User: Which surface of the HMA domain-containing protein from Thiohalomonas denitrificans does this antibody Fv cover?

Target: MVESVSRGFRLREVNDSAIGVAQSLPGVLAARNAGAGKLKVTYDIAETDYRTLQEALRRHGYPGPTGRLQRLRDSWYQFQDENRRANLEHKPACCSKPPPGASRRK

Starting design: VH: QVQLVQSGAEVKKPGASVKVSCRASGYTFTDYDLHWVRQAPGQGLEWMGWSIPDDGLTNYTQKFQGRVTLTTDTSINTAYMELSRLRPDDTAVYYCARLWLDDDDDDPESPWGQGTLVTVSS VL: QSVLTQPPSASGSPGQSVTISCTGTSNDIGLSNEVSWYQHHPGKAPKLMIYEVSKRPSGVPDRFSGSKSGNTASLTVSGLQAEDEADYYCNSLGARSPIVFGGGTKLTVL

Co-folded model of the target and the binder:
């Protein structure tokens, strides 16, 4: 079963080329323009994660904004992705718990 | 000038809820994260969580997960912290704060609200 | 969620230097450039003293300095004055984790 997530990647420019690049990246299931400078990407958390996709977009010419708020978003999304991936590694019984320090999901 | 103005002191009974407001002015509310911190009598500061008004993203420390809710209303530049199932040891001064600085400013600000005393007693 | 470790107290005489440590993981401190220090006097709002490991906001005396080595960030207060007696808190936005906080250090000026 694929465990997928959808996240908005803020880019300096979102156009059809950016969508095409995102759709070609390993682990990406879907990508669309969400407006307001956001590229909405759905991806398989077992194959990739937020920072891997962010760096790939940057290397293909689609960087996002810089700044403190964006760094908080980036760390939050990456933290959530790592928690989801860790949860996939736990065998469910009564005890499919997030790792210690995991935040709530939203 | 950057300001965070909080709602007034509250007295609550155990089991009730409290909702503290924090109104921002003097900066673009959606450009920054906002944090909630409390200090109980005789104790140090205790971080509760943060929100990003632009996205609606929130995070709570594990101690407060399930009891705290952070919300924002960007139309009036106001953040809210609601703490439920109050206990006497929730008696504290509650602060909202913009902890992080503007990366583009050589003289950045880190404003804190004036604090809201919440007293929980029978 | 992880917690940054600070000594519960520190002390020094006027004019001396004191260093307060803040230890975390590699994700929280070692790989992070987002370490901050706050000064808190009783009855006042906390004040930002250091951000981005070693930078000072305007209005903060240069006798406050920050550094990082390995998984430990440090706040150094030189030329201690009576007004420096306060609680000091570190926090960090980790490279791969959300913001984490220290429990605070009570600095006493003897």
């Amino acid at each position: 079963m694929v465990e997928s997530v959808s996240r908005g990647f803020r880019l300096r420019e979102v156009n059809d080329s950016a969508i095409g690049v995102a759709q070609s990246l390993p682990g990406v299931l879907a990508a669309r323009n969400a407006g307001a400078g956001k590229l909405k990407v759905t991806y398989d958390i077992a194959e990739t994660d937020y920072r891997t996709l962010q760096e790939a977009l940057r290397r293909h010419g689609y960087p996002g904004p810089t700044g403190r708020l964006q760094r908080l978003r980036d760390s939050w999304y990456q933290f959530q992705d790592e928690n989801r991936r860790a949860n996939l590694e736990h065998k469910p019984a009564c005890c499919s718990k997030p790792p210690p320090g995991a935040s709530r999901r939203k | 000038q950057v300001q965070l103005v909080q709602s007034g002191a509250e007295v609550k009974k155990p089991g009730a809820s409290v909702k503290v407001s924090c109104r921002a002015s003097g900066y673009t509310f959606t450009d920054y994260d906002l944090h909630w911190v409390r200090q109980a009598p005789g104790q140090g500061l205790e971080w509760m969580g943060w929100s990003i008004p632009d996205d609606g993203l929130t995070n709570y420390t594990q101690k407060f997960q399930g009891r705290v809710t952070l919300t924002t209303d960007t139309s009036i530049n106001t953040a809210y912290m609601e703490l439920s199932r109050l206990r006497p040891d929730d008696t504290a001064v509650y602060y909202c704060a913009r902890l992080w600085l503007d990366d583009d400013d050589d003289d950045p600000e880190s404003p804190w609200g004036q604090g809201t005393l919440v007293t929980v007693s029978s | 969620q992880s917690v940054l470790t600070q000594p519960p107290s520190a002390s020094g005489s006027p004019g001396q230097s004191v260093t307060i440590s803040c230890t975390g993981t590699s994700n929280d401190i070692g790989l992070s450039n987002e370490v901050s220090w706050y000064q808190h006097h009783p009855g006042k709002a906390p004040k930002l003293m250091i951000y981005e490991v070693s930078k000072r906001p305007s209005g903060v005396p240069d006798r406050f300095s920050g550094s990082k080595s390995g998984n430990t960030a440090s706040l150094t207060v030189s030329g201690l004055q009576a007004e420096d007696e306060a609680d000091y808190y570190c926090n960090s936005l980790g490279a791969r984790s959300p913001i984490v906080f220290g429990g605070g250090t009570k600095l006493t000026v003897l």

Reply: Mainly a helical stretch from target Arg68 to Glu82, plus Arg10 and Arg51. Arginines flank a hydrophobic patch of Leu69, Leu72, Trp76 and Phe79. Numbering is sequential along each chain. All structures and binding effects here are computed, not measured. Each step is compared with the baseline, the best design so far.

User: What does heavy-chain p.Asp55Trp + light-chain p.Ala95His do?

Reply: Asp55 forms salt bridges with target Arg10 and Arg73, and Ala95's backbone hydrogen-bonds to target Arg51. The pair gives a large predicted loss, with no reliable pose. Removing a charge between two arginines may hurt, but neither substitution is isolated.

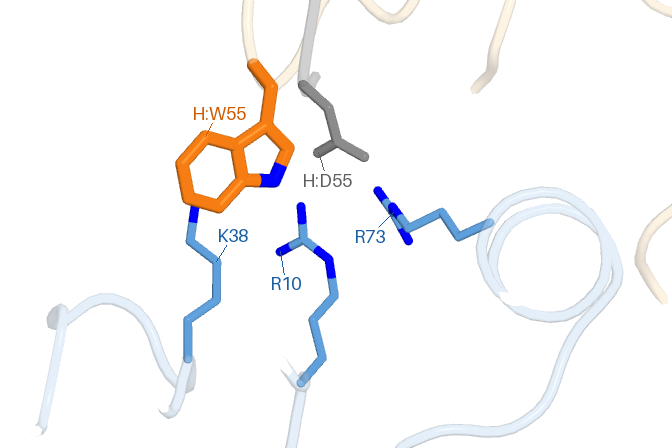
Heavy-chain p.Asp55Trp on the earlier pose, with the old side chain gray, the new one orange, and target Arg10, Lys38 and Arg73 blue. Each close-up shows one of several predicted models, with close polar atoms joined by dashes; the text follows the consensus of the predictions, so the two can differ.

User: And light-chain p.Ile99Val?

Reply: Ile99, in CDR-L3, rests against target Leu72. Valine is predicted to be deleterious, leaving the docking uncertain. One carbon smaller, it probably fills that hydrophobic contact less well.

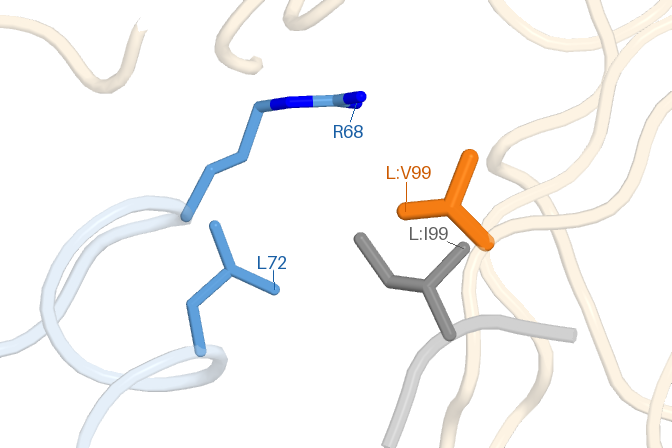
Light-chain p.Ile99Val near target Arg68 and Leu72.

User: What about heavy-chain p.Asp103Asn + light-chain p.Gly94Leu?

Reply: Asp103 touches target Gly67, hydrogen-bonds to Arg68's backbone and pairs with Arg71. Gly94's backbone hydrogen-bonds to target Ser75. The predicted loss is large, and no convincing complex emerges. Lost charge, a crowded loop or both could be responsible.

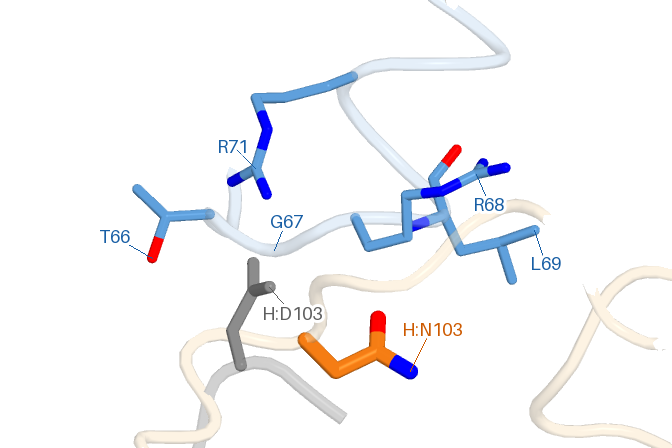
Heavy-chain p.Asp103Asn on the earlier pose, beside target Gly67, Arg68 and Arg71.

User: How does heavy-chain p.Leu101Ile + light-chain p.Ala95Pro fare?

Reply: Leu101 grazes target Arg68, while Ala95 has its backbone bond to target Arg51. This step brings a predicted gain and becomes the baseline. Ile101 lies against Arg68 and bonds to it through its own backbone, although heavy-chain Asp103 loses its hydrogen bond there. Pro95's backbone reaches both Arg51 and target Ser75. Both residues may stiffen their loops usefully, but the credit cannot be divided.

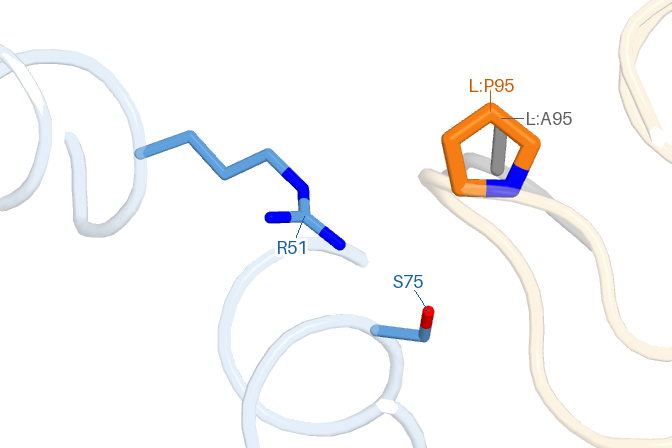
Light-chain p.Ala95Pro with target Arg51 and Ser75.

User: What happens with heavy-chain p.Asp55Pro?

Reply: Asp55, in CDR-H2, bridges target Arg10 and Arg73. Proline is predicted to be strongly deleterious, and the binder has no dependable placement. Like tryptophan earlier, it removes the carboxylate, suggesting that charge matters here; it may also distort the loop.

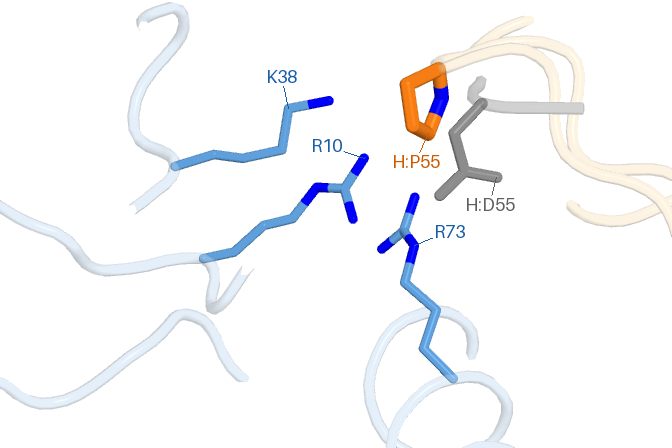
Heavy-chain p.Asp55Pro on the earlier pose, near target Arg10, Lys38 and Arg73.

User: And light-chain p.Ser97Pro?

Reply: Ser97 only brushes target Ser75 and Phe79. A large predicted loss follows, without a trustworthy pose. Such faint contacts don't explain it; proline may force CDR-L3 out of shape.

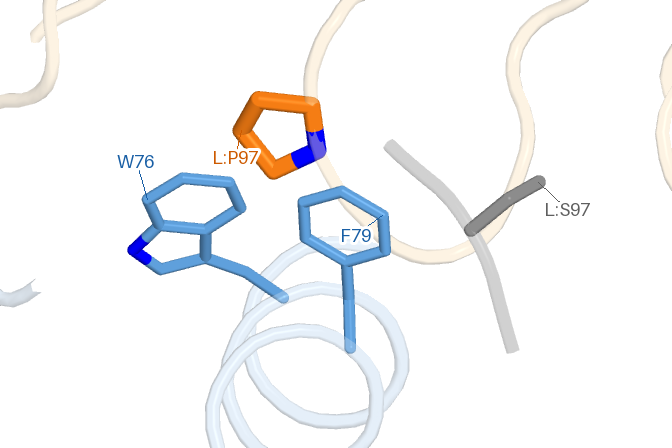
Light-chain p.Ser97Pro on the earlier pose, by target Trp76 and Phe79.

User: What about heavy-chain p.Asp33Ile?

Reply: Asp33, in CDR-H1, sits against target Leu72. Isoleucine gives a large predicted loss and an unresolved binding mode. Despite the hydrophobic neighbour, the site may need a small polar residue, though the contact alone doesn't show why.

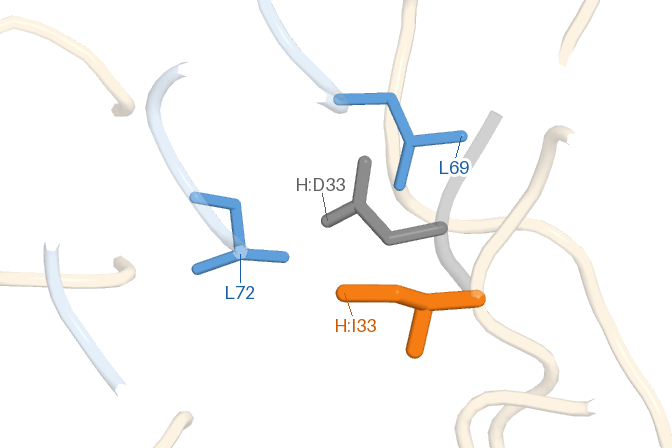
Heavy-chain p.Asp33Ile beside target Leu69 and Leu72.

User: How about heavy-chain p.Ile52Leu?

Reply: Ile52 nestles among target Leu69, Leu72 and Arg73. Leucine is predicted to be highly deleterious, with no credible docking. The two are the same size, so the fit probably depends on where the side chain branches.

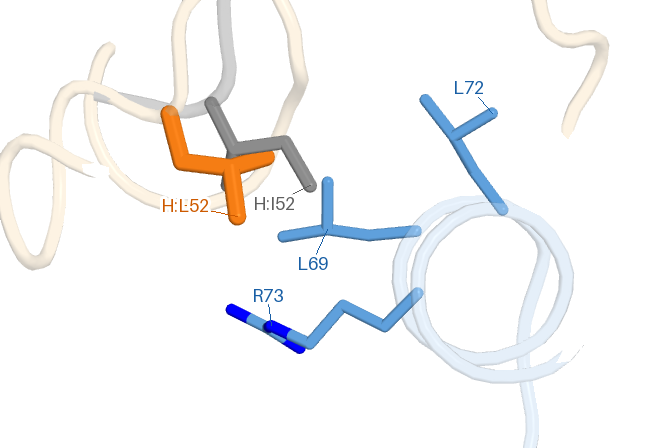
Heavy-chain p.Ile52Leu on the earlier pose, among target Leu69, Leu72 and Arg73.

User: What does heavy-chain p.Phe29Asp do?

Reply: Phe29, in CDR-H1, has no consistent target contact. The substitution is predicted to be beneficial and joins the baseline. Asp29 makes no steady contact either, but heavy-chain Asp31 gains salt bridges to target Arg10 and Arg73, and Asp33 shifts from target Leu72 to Leu69. Heavy-chain Asp54 loses its bridge to Arg73, and Ile101 its backbone bond to target Arg68. The benefit seems indirect, perhaps through a rearranged loop.

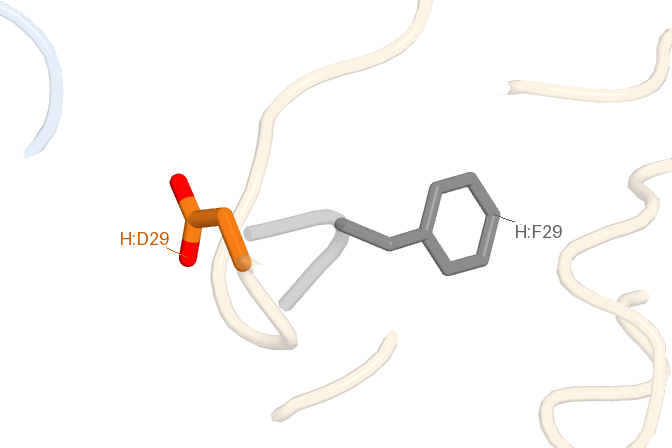
Heavy-chain p.Phe29Asp, with the old binder laid onto the new pose and no target residue close enough to draw.

User: And heavy-chain p.Leu57Ile?

Reply: Leu57, in CDR-H2, leans on target Trp76 and Tyr77. The result is a predicted gain, so isoleucine is carried forward. It touches the same residues, so contacts don't explain the difference; its shape may suit the aromatic rings better.

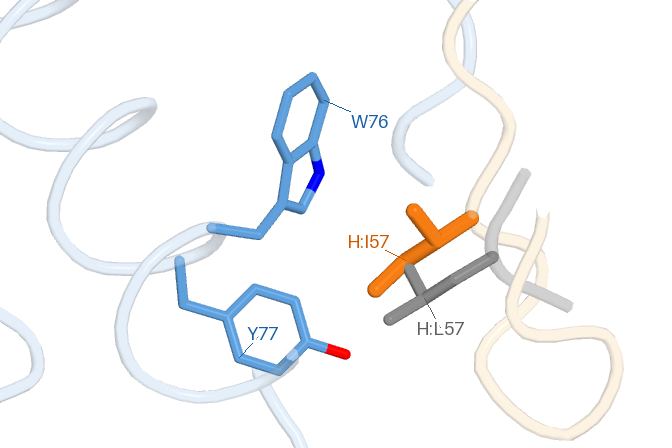
Heavy-chain p.Leu57Ile against target Trp76 and Tyr77.

User: What about light-chain p.Gly94Phe?

Reply: Gly94 has a backbone hydrogen bond to target Ser75. Here the predicted loss is large. Phe94 makes no lasting contact, light-chain Leu93 leaves Ser75, and light-chain Arg96 loses its packing against target Gln78 and Glu82. Together with the earlier leucine variant, this suggests the loop needs glycine's small size or flexibility.

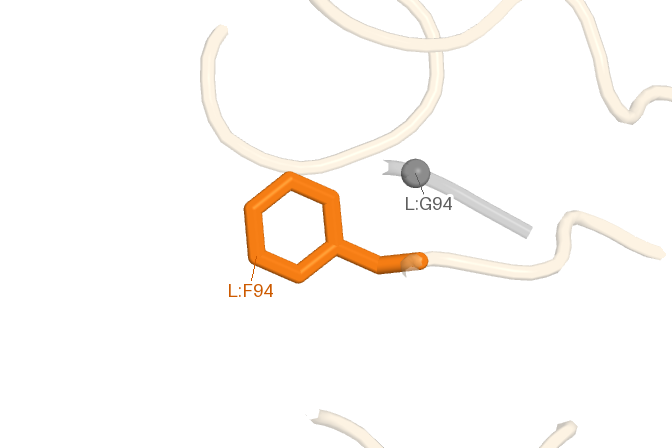
Light-chain p.Gly94Phe, with the old binder laid onto the new pose and no target residue within drawing range.

User: How does heavy-chain p.Asp31Gln + p.Trp50Met fare?

Reply: Asp31 pairs with target Arg10 and Arg73 and touches Leu69; Trp50 covers target Leu72 and Trp76. The combination is predicted to be deleterious. Gln31 manages only a hydrogen bond to Arg73, and Met50 has no stable contact. Heavy-chain Ile52, Asp54 and Trp100 also lose contacts with target Arg73, Lys38 and Leu72, respectively. Either the missing charge or the missing ring could account for it.

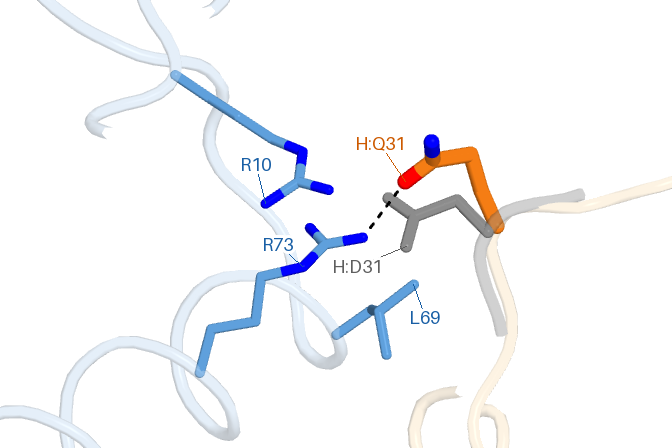
Heavy-chain p.Asp31Gln near target Arg10, Leu69 and Arg73.

User: And light-chain p.Tyr51Phe?

Reply: This framework tyrosine lies against target Arg68. The step is predicted to be neutral, so the baseline stands. Phenylalanine keeps the contact, implying that the hydroxyl adds little.

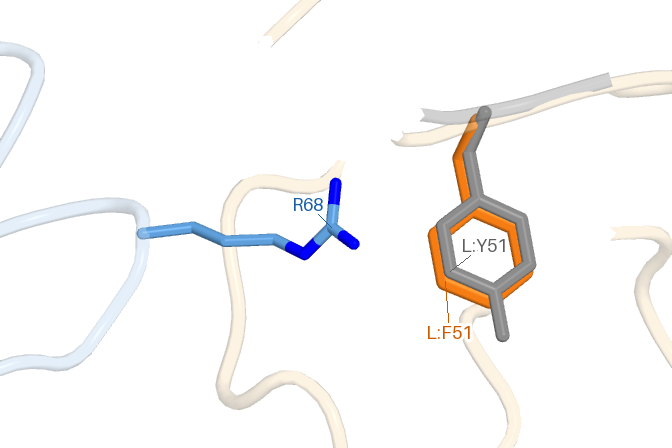
Light-chain p.Tyr51Phe beside target Arg68.

User: What about heavy-chain p.Asp106Ser + light-chain p.Leu93Phe?

Reply: Asp106 has no regular partner on the target, while Leu93 touches target Arg71, Leu72 and Ser75. There is little predicted change, and neither is kept. Ser106 remains uninvolved, and Phe93 retains Arg71 and Leu72 but not Ser75. A larger hydrophobic residue seems tolerated there, at least in this pairing.

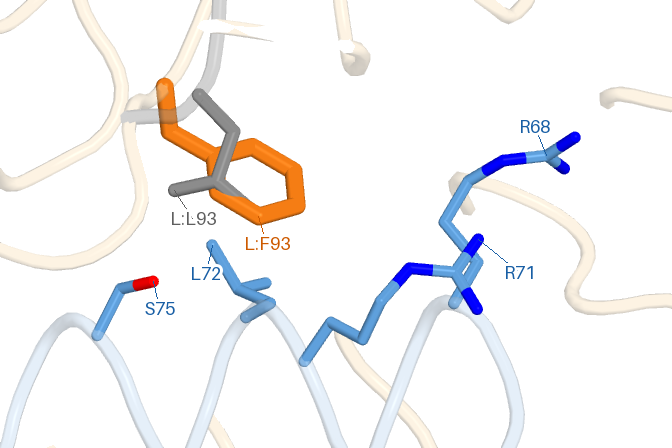
Light-chain p.Leu93Phe with target Arg71, Leu72 and Ser75.

User: How about heavy-chain p.Asn59Ser + p.Pro108Tyr?

Reply: Asn59 meets target Trp76, and Pro108 just skims target Arg68. Together they are predicted to be neutral, leaving the baseline unchanged. Ser59 still meets Trp76, and Tyr108 hydrogen-bonds to Arg68. That bond may add little, or be offset by other effects.

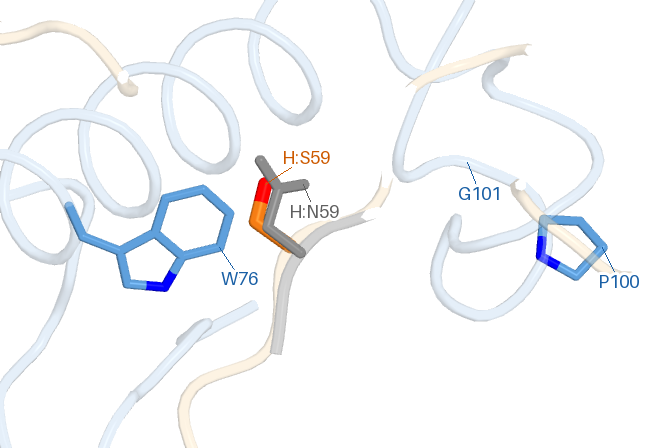
Heavy-chain p.Asn59Ser near target Trp76, Pro100 and Gly101.

User: What does light-chain p.Glu34Pro do?

Reply: Glu34, in CDR-L1, forms salt bridges with target Arg68 and Arg71. Proline causes a large predicted loss. It merely touches Arg68, and the pose shifts: light-chain Leu93 and Gly94 lose target Ser75, and Arg96 loses target Gln78. The glutamate probably anchors the light chain, though backbone strain may contribute.

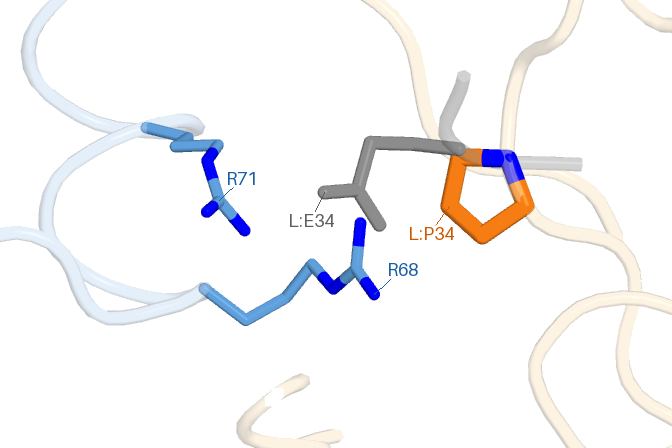
Light-chain p.Glu34Pro with target Arg68 and Arg71.

User: And heavy-chain p.Ile52Phe + light-chain p.Glu52Trp?

Reply: Ile52 fits against target Leu69, Leu72 and Arg73, and Glu52 pairs with target Arg71. This is predicted to be strongly deleterious, with no well-defined complex. The leucine result suggests the isoleucine site is sensitive to shape, but the lost salt bridge may also matter.

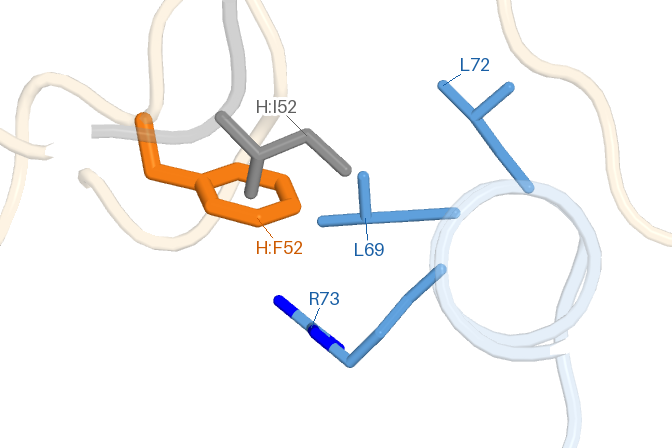
Heavy-chain p.Ile52Phe on the earlier pose, among target Leu69, Leu72 and Arg73.

User: Which design is best overall?

Reply: The one carrying heavy-chain p.Phe29Asp + p.Leu57Ile + p.Leu101Ile and light-chain p.Ala95Pro. It shows a large predicted gain over the start, with a confidently modelled interface.

Its sequence: VH: QVQLVQSGAEVKKPGASVKVSCRASGYTDTDYDLHWVRQAPGQGLEWMGWSIPDDGITNYTQKFQGRVTLTTDTSINTAYMELSRLRPDDTAVYYCARLWIDDDDDDPESPWGQGTLVTVSS VL: QSVLTQPPSASGSPGQSVTISCTGTSNDIGLSNEVSWYQHHPGKAPKLMIYEVSKRPSGVPDRFSGSKSGNTASLTVSGLQAEDEADYYCNSLGPRSPIVFGGGTKLTVL

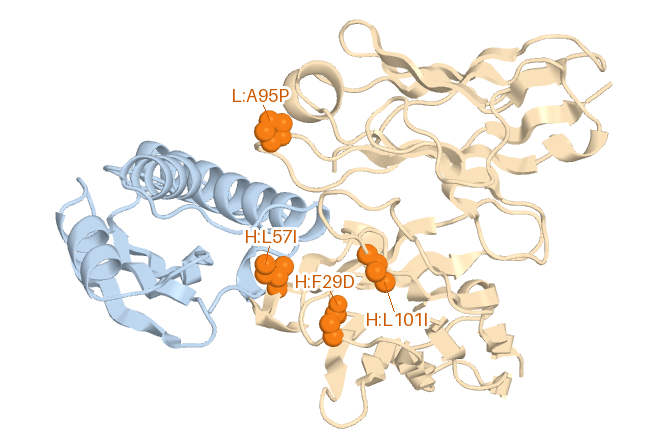
The final complex, with the target pale blue, the binder pale orange and side chains that differ from the start as orange spheres.

User: What does this target want from a binder?

Reply: The predictions favor acidic side chains around a closely fitted hydrophobic centre. Heavy-chain Asp31, Asp54 and Asp55 serve the target's Arg10, Lys38 and Arg73 cluster, while light-chain Glu34 and Glu52 address target Arg68 and Arg71.

Between them, target Leu69, Leu72, Trp76 and Tyr77 are best matched by isoleucines at heavy-chain 52 and 57 and light-chain 99, alongside heavy-chain Trp50. Light-chain Gly94 and Pro95 offer backbone hydrogen bonds to the target's Ser75 and Arg51 patch. Away from the surface, heavy-chain Asp29 appears to help position CDR-H1.

The predictions argue against proline in place of heavy-chain Asp55 or light-chain Glu34 or Ser97, bulk at light-chain 94, and isoleucine at heavy-chain 33. Even near-identical replacements for heavy-chain Ile52 and light-chain Ile99 are disfavored.